Researcher: The site is largely hydrophobic, made of aromatic and aliphatic side chains with a few charges among them. A binder has to cover that uneven surface without crowding it or stranding polar groups away from water. The target is a VapC family toxin from a type II toxin-antitoxin system of Gammaproteobacteria, and the binder is an 80-residue helical miniprotein.

Target sequence: MRYLLDTHVLLWSRASPERLSAEVVALLRSTENTLYVSMATLWECAIKVCIGKLVVPEGFFRIVANDYEILDIELAHLEATLQLPLLHRDPFDRLLVAQARLGGLTLVTRDRNVIRYQVPVVEA

Starting binder: MSEEERVERALEVIDELEEEGKLSKVKAALMRFEIYAVAGDDEKAEEAAEDLKSLLKENKSEPPFNFGVFFAEVIKKMLQ

Computed backbone of the complex, before any changes:
Amino acid sequence: MRYLLDTHVLLWSRASPERLSAEVVALLRSTENTLYVSMATLWECAIKVCIGKLVVPEGFFRIVANDYEILDIELAHLEATLQLPLLHRDPFDRLLVAQARLGGLTLVTRDRNVIRYQVPVVEA
Amino acid sequence: MSEEERVERALEVIDELEEEGKLSKVKAALMRFEIYAVAGDDEKAEEAAEDLKSLLKENKSEPPFNFGVFFAEVIKKMLQ
Repeated sequence: MRYLLDTHVLLWSRASPERLSAEVVALLRSTENTLYVSMATLWECAIKVCIGKLVVPEGFFRIVANDYEILDIELAHLEATLQLPLLHRDPFDRLLVAQARLGGLTLVTRDRNVIRYQVPVVEA
Repeated sequence: MSEEERVERALEVIDELEEEGKLSKVKAALMRFEIYAVAGDDEKAEEAAEDLKSLLKENKSEPPFNFGVFFAEVIKKMLQ
């Protein structure tokens, strides 16, 4: 299965895996799954670190780049994001929905409101 | 440094990289939008989103990010 992780799932998987459901922990550990992290998620983390809203361990970005497939941001993703209804105010979430739709990925997220966008979701 | 000063520094990094030709206009607009959104400045985030929308109409073949080299350079500058 091909999964796209949102920011919270990524951070919890590294720092607080006990906050994830057993189903999500199992899918993160299975070698049969391909785990994607969006460049948008890495930028969100980097910006939050830069402005003092997030602390990450040393080497966090290098580890994520090594452990996950990094999904780049393309014009089609941005165009699709702008066409999504405003059901959710977080712009990072709408971009992830667009990437999951266009890439045929299942989104792993804590936010049940993302289900409203009719994309395959595993609730974390 | 205050959060506002850190936001200004992050935006300066984006400006510098765009001026140096290391960020396309589309990528720079996206990064400004993300910075304002994280900072919670809804008015500036909306302005950046409108800029991004206009740029997308003009730019039909934007290349993807180069994650390795480019990400490392931007993060280094932002954290200085």

Modeller: Every structure and binding change here is a computed prediction, not an observation. Each candidate is compared with the reference, the best design so far, which is initially the starting binder.

Researcher: Binder loop residue F65 lies against target M39 and I73. Evaluate the effect of F65→A on affinity.

Modeller: Predicted affinity decreases. Alanine makes no lasting contact with the target. Binder F67 picks up target I73 but loses M39, so it probably cannot replace the surface the missing ring covered.

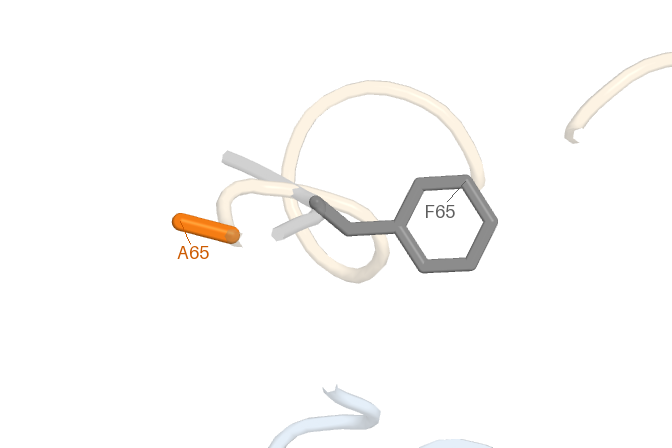
F65→A, with the old binder laid onto the new pose and no target residue near enough to draw; close-ups show the old side chain gray, the new one orange and target residues blue. Dashes in these pictures mark polar contacts in a single prediction; the description keeps to bonds found in a majority of the models.

Researcher: V38, in binder helix 2, sits among target I47, K48, I51 and F92, with a backbone hydrogen bond to target K53. How would binding shift with V38→A?

Modeller: It is predicted to weaken. Alanine keeps the hydrogen bond and most of those neighbours but no longer reaches target I51, which suggests it underfills the space.

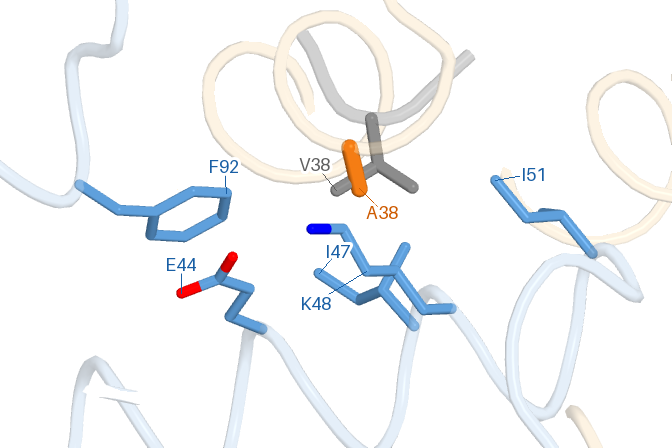
V38→A with target I47, K48, I51 and F92.

Researcher: L52, in binder helix 3, only grazes target L78. Is L52→I an upgrade over the reference?

Modeller: No, it is a predicted downgrade. Isoleucine has no persistent target contact, and binder L30 loses target L78 too. Branching closer to the backbone may disturb how the binder's helices fit together.

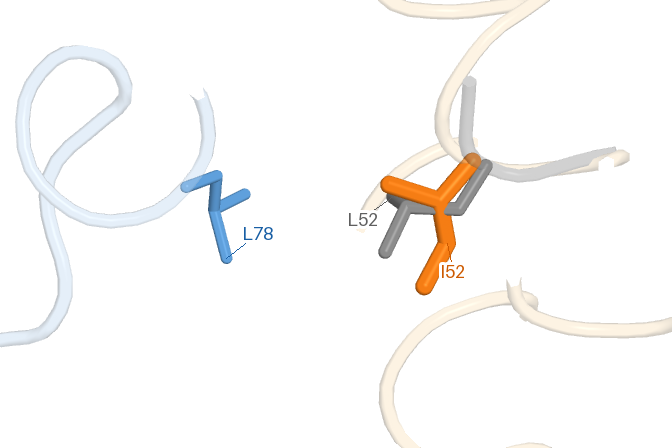
L52→I beside target L78.

Researcher: Back to binder V38, enclosed by target I47, K48, I51 and F92. What does V38→F do to affinity?

Modeller: Predicted affinity drops sharply, and the binder cannot be placed reliably, so there are no contacts to interpret. Taken with the alanine result, this suggests a snug space that valine fills and a ring overfills.

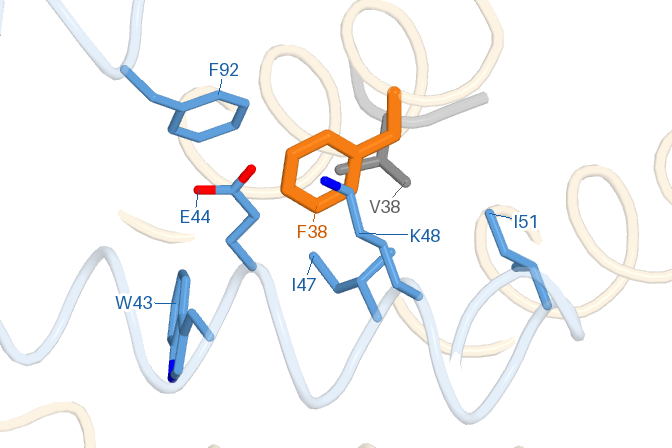
V38→F with target W43, I47, K48, I51 and F92.

Researcher: M31, in binder helix 2, rests on target W43. How would binding respond to M31→G?

Modeller: It would likely weaken in the model. Glycine hardly reaches target W43, and binder L30 loses target I73. The likely costs are an uncovered patch of indole and a less stable helix, since glycine makes the backbone more flexible.

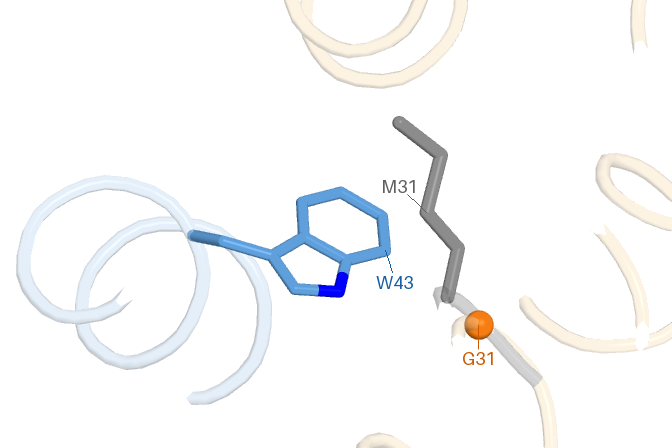
M31→G beside target W43.

Researcher: A37, in the same binder helix, just brushes target P91. Does A37→K improve on the reference?

Modeller: No, the prediction is a downgrade. Lysine reaches target D90 and F92, but no salt bridge appears with the aspartate. Binder V38 loses target F92, so the long side chain may be displacing a better contact.

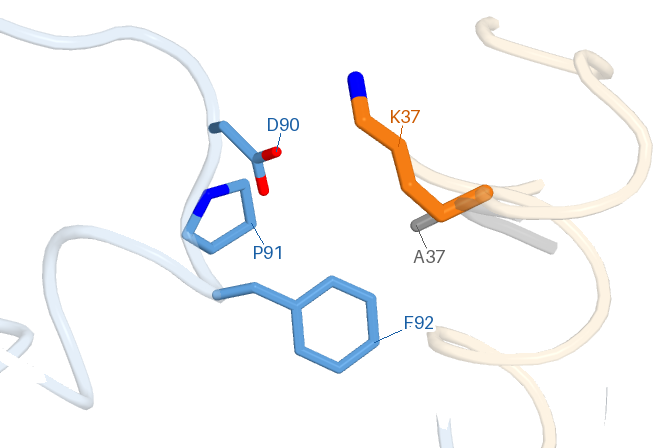
A37→K with target D90, P91 and F92.

Researcher: R6, in binder helix 1, leans on target I51. Evaluate R6→Y.

Modeller: Predicted affinity falls a long way, and no trustworthy bound arrangement emerges. A rigid ring may fit poorly where arginine's flexible chain lay, though there are no contacts to test that idea against.

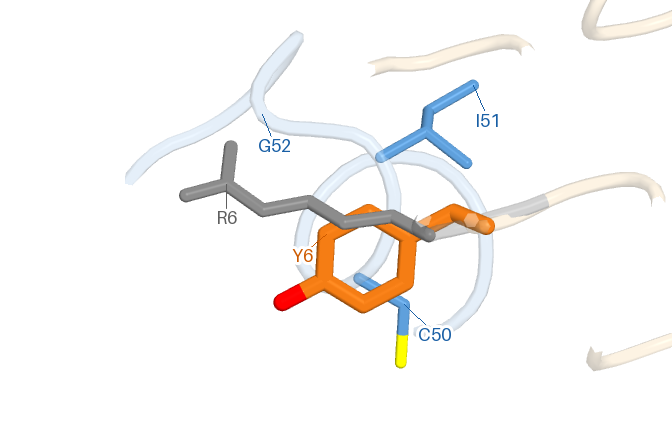
R6→Y with target C50, I51 and G52.

Researcher: The binder's K53, in helix 3, touches target L82. How would binding shift with K53→Y?

Modeller: It is expected to weaken greatly. The binder's position becomes uncertain, leaving the cause unresolved. Tyrosine beside leucine sounds reasonable, but a hydrophobic neighbour does not guarantee room for a ring.

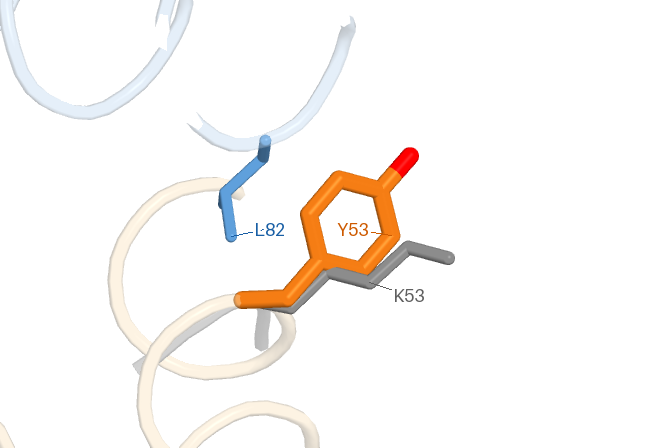
Binder K53→Y beside target L82.

Researcher: V26, in binder helix 2, lightly touches target L75 and L78. Is V26→T an upgrade?

Modeller: No, it is a computed downgrade. Threonine holds no target contact, although other contacts appear, including a hydrogen bond from binder R6 to the backbone of target C50. The shape is nearly unchanged, so the likely problem is a hydroxyl replacing a methyl near the leucines.

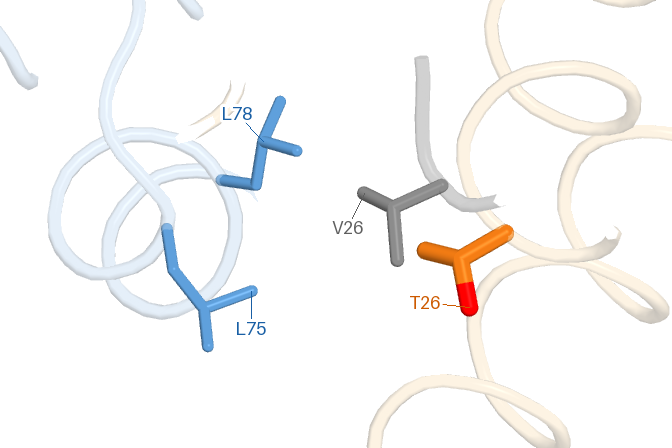
V26→T with target L75 and L78.

Researcher: Binder loop residue K60 has only a glancing contact with target L75. What is the effect of K60→A on affinity?

Modeller: Predicted affinity decreases. Alanine skims target L75 and E79, and binder F67 gains target I73. These contacts do not explain the loss, though removing a positive charge near target E79 could contribute.

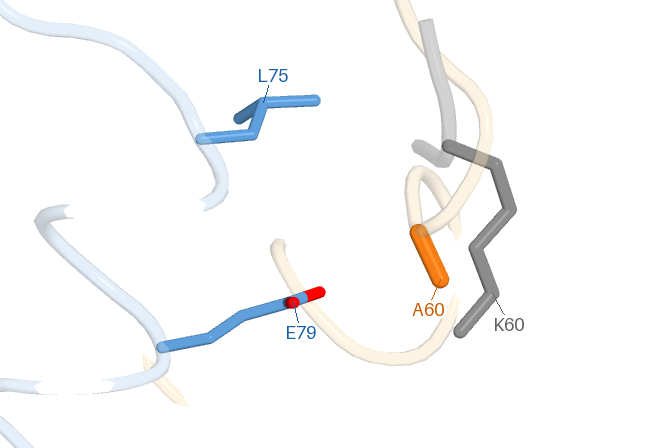
K60→A with target L75 and E79.

Researcher: V74, in binder helix 4, contacts target W43. How would binding change with V74→F?

Modeller: It is predicted to strengthen, and this candidate becomes the reference. Phenylalanine reaches both target W43 and C50, probably covering hydrophobic surface that valine left open. Binder V26 also gains target L75, while binder K27 forms a salt bridge with target D72 and a hydrogen bond to the backbone of target I73. Binder I75 and M78 lose contacts with target A46 and W43 respectively, so the gain may reflect a wider resettling.

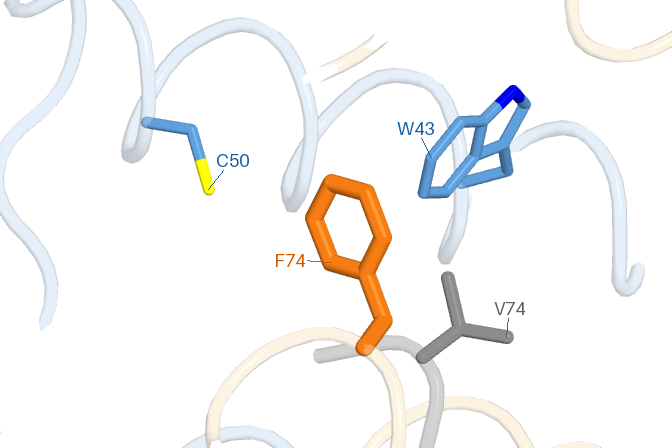
V74→F with target W43 and C50.

Researcher: Binder F74 now lies against target W43 and C50. Is F74→R an upgrade over this reference?

Modeller: No, it is a large predicted downgrade. Arginine does not stay in contact with the target, and the newly gained contacts of binder V26 and K27 disappear. Arginine can stack on tryptophan, but valine, phenylalanine and arginine together suggest that this spot rewards nonpolar bulk and not length alone. F74 stays.

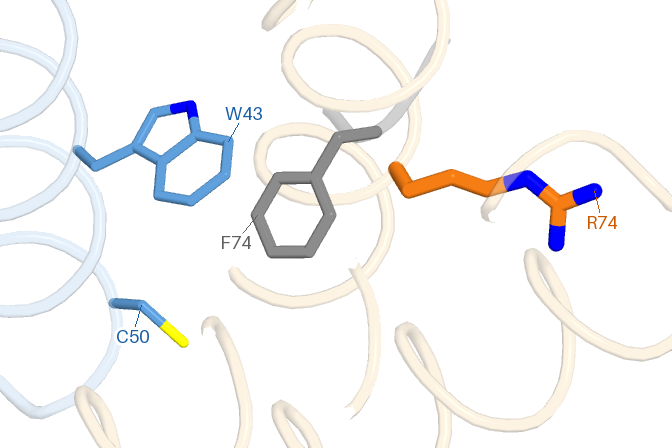
F74→R with target W43 and C50.

Researcher: L56, in binder helix 3, sits against target L78 in the reference. Evaluate the effect of L56→N.

Modeller: Affinity decreases in the prediction. Asparagine only brushes target L75, L78 and E79. Its amide probably makes a poor substitute for the close nonpolar contact between leucines.

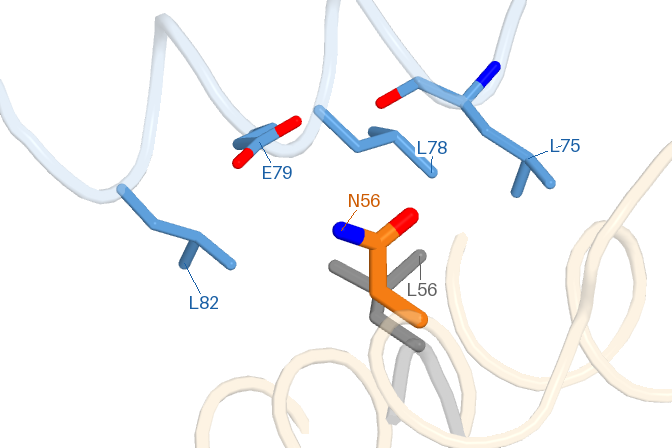
L56→N with target L75, L78, E79 and L82.

Researcher: E3, in binder helix 1, forms a salt bridge with the target's K53. How would binding shift with E3→D?

Modeller: It would probably not shift, according to the model. The shorter aspartate loses the bridge and just grazes target I51. That ion pair seems to contribute little, as is common where water competes for both charges. The reference keeps E3.

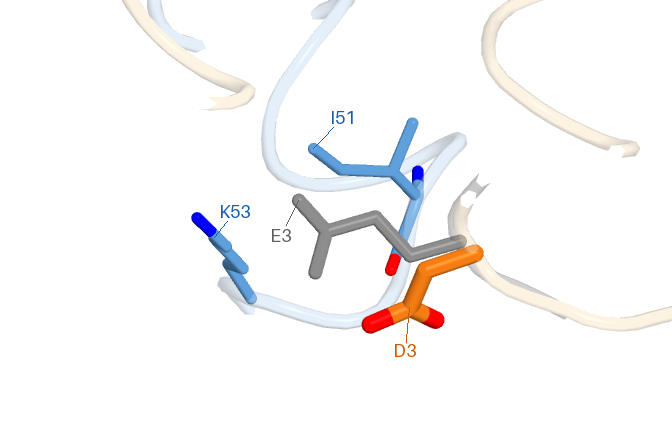
E3→D with target I51 and K53.

Researcher: In the current reference, binder F65 touches target M39. Is F65→N an upgrade?

Modeller: No, it is predicted to be a downgrade. Asparagine makes only faint contact with target D72, I73 and L75, and binder V26 and K27 lose their target contacts. Both alanine and asparagine fall short here, suggesting that a large hydrophobic side chain helps seat this loop.

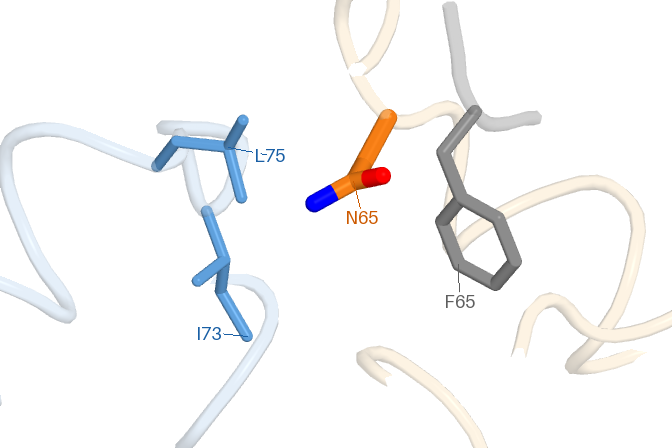
F65→N, with the old binder laid onto the new pose, beside target I73 and L75.

Researcher: E34, in binder helix 2, hydrogen-bonds to target W43 and touches both that residue and target F92. Evaluate the effect of E34→W on affinity.

Modeller: Predicted affinity increases, and the candidate becomes the reference, carrying F74 with it. Tryptophan contacts target A40, W43, I47, I73, F92 and L95, and binder F71 gains target W43. The glutamate's hydrogen bond goes, as do the contacts of binder V26 and K27. Filling a hydrophobic hollow, and removing a charge from it, apparently outweighs those losses.

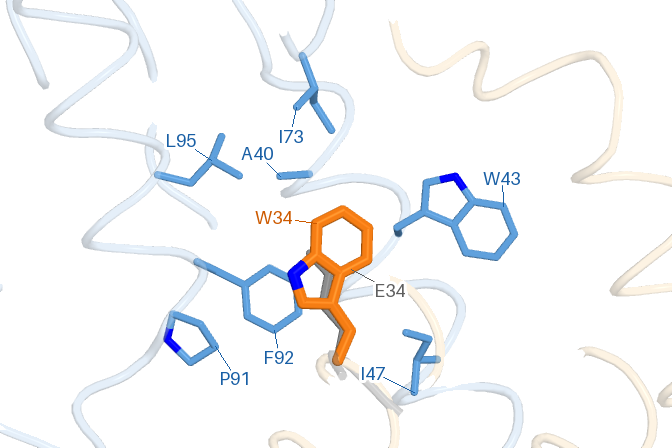
E34→W with target A40, W43, I47, I73, P91, F92 and L95.

Researcher: Binder loop residue E62 rests against target L75. How would binding shift with E62→Q?

Modeller: No real shift is predicted. Glutamine has no sustained target contact, which suggests that neither the charge nor the touch on target L75 matters much. The reference keeps E62.

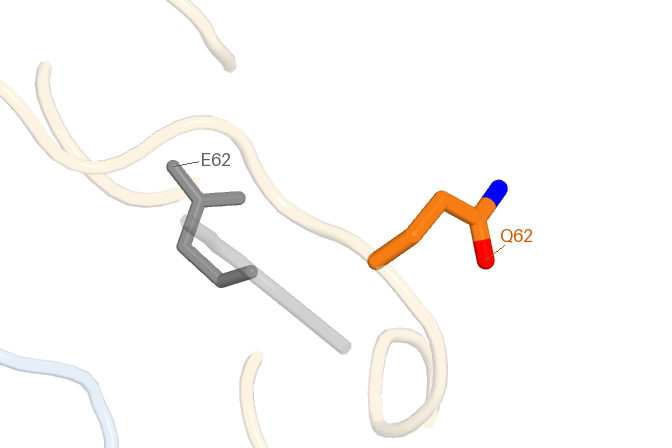
E62→Q, with the old binder laid onto the new pose and no target residue near enough to draw.

Researcher: Which design comes out best overall?

Modeller: The one with V74→F + E34→W. It is predicted to bind far better than the starting binder, and its interface is modelled with confidence.

Final binder: MSEEERVERALEVIDELEEEGKLSKVKAALMRFWIYAVAGDDEKAEEAAEDLKSLLKENKSEPPFNFGVFFAEFIKKMLQ

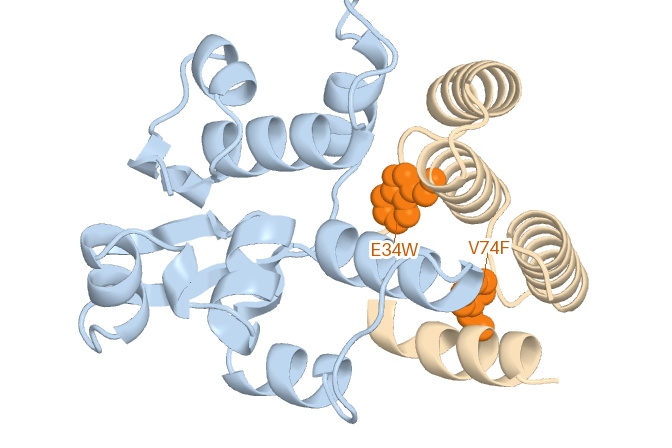
The whole final complex, with the target pale blue, the binder pale orange and the side chains that differ from the start as orange spheres.

Researcher: What does this target want from a binder?

Modeller: The predictions favor hydrophobic coverage around target W43. In the final model, binder M31, W34, F67, F70, F71 and F74 all meet that tryptophan. Binder position 34 suits a large aromatic reaching toward target F92 and L95, and position 74 prefers phenylalanine to valine or arginine. Position 38 needs a closer fit, with valine favored over both a smaller and a larger side chain.

Away from that centre, the predictions favor keeping binder F65 near target I73, and nonpolar V26 and L56 near target L75 and L78. They argue against polar replacements at those positions, against trimming binder M31 or K60, and against lysine at 37 or isoleucine at 52. Aromatics are not welcome everywhere, since rings at binder positions 6, 38 and 53 each leave the complex in doubt. Binder E3 and E62 tolerate conservative changes. The predicted gains come from placing nonpolar bulk where the target has room for it, even at the cost of a hydrogen bond or salt bridge.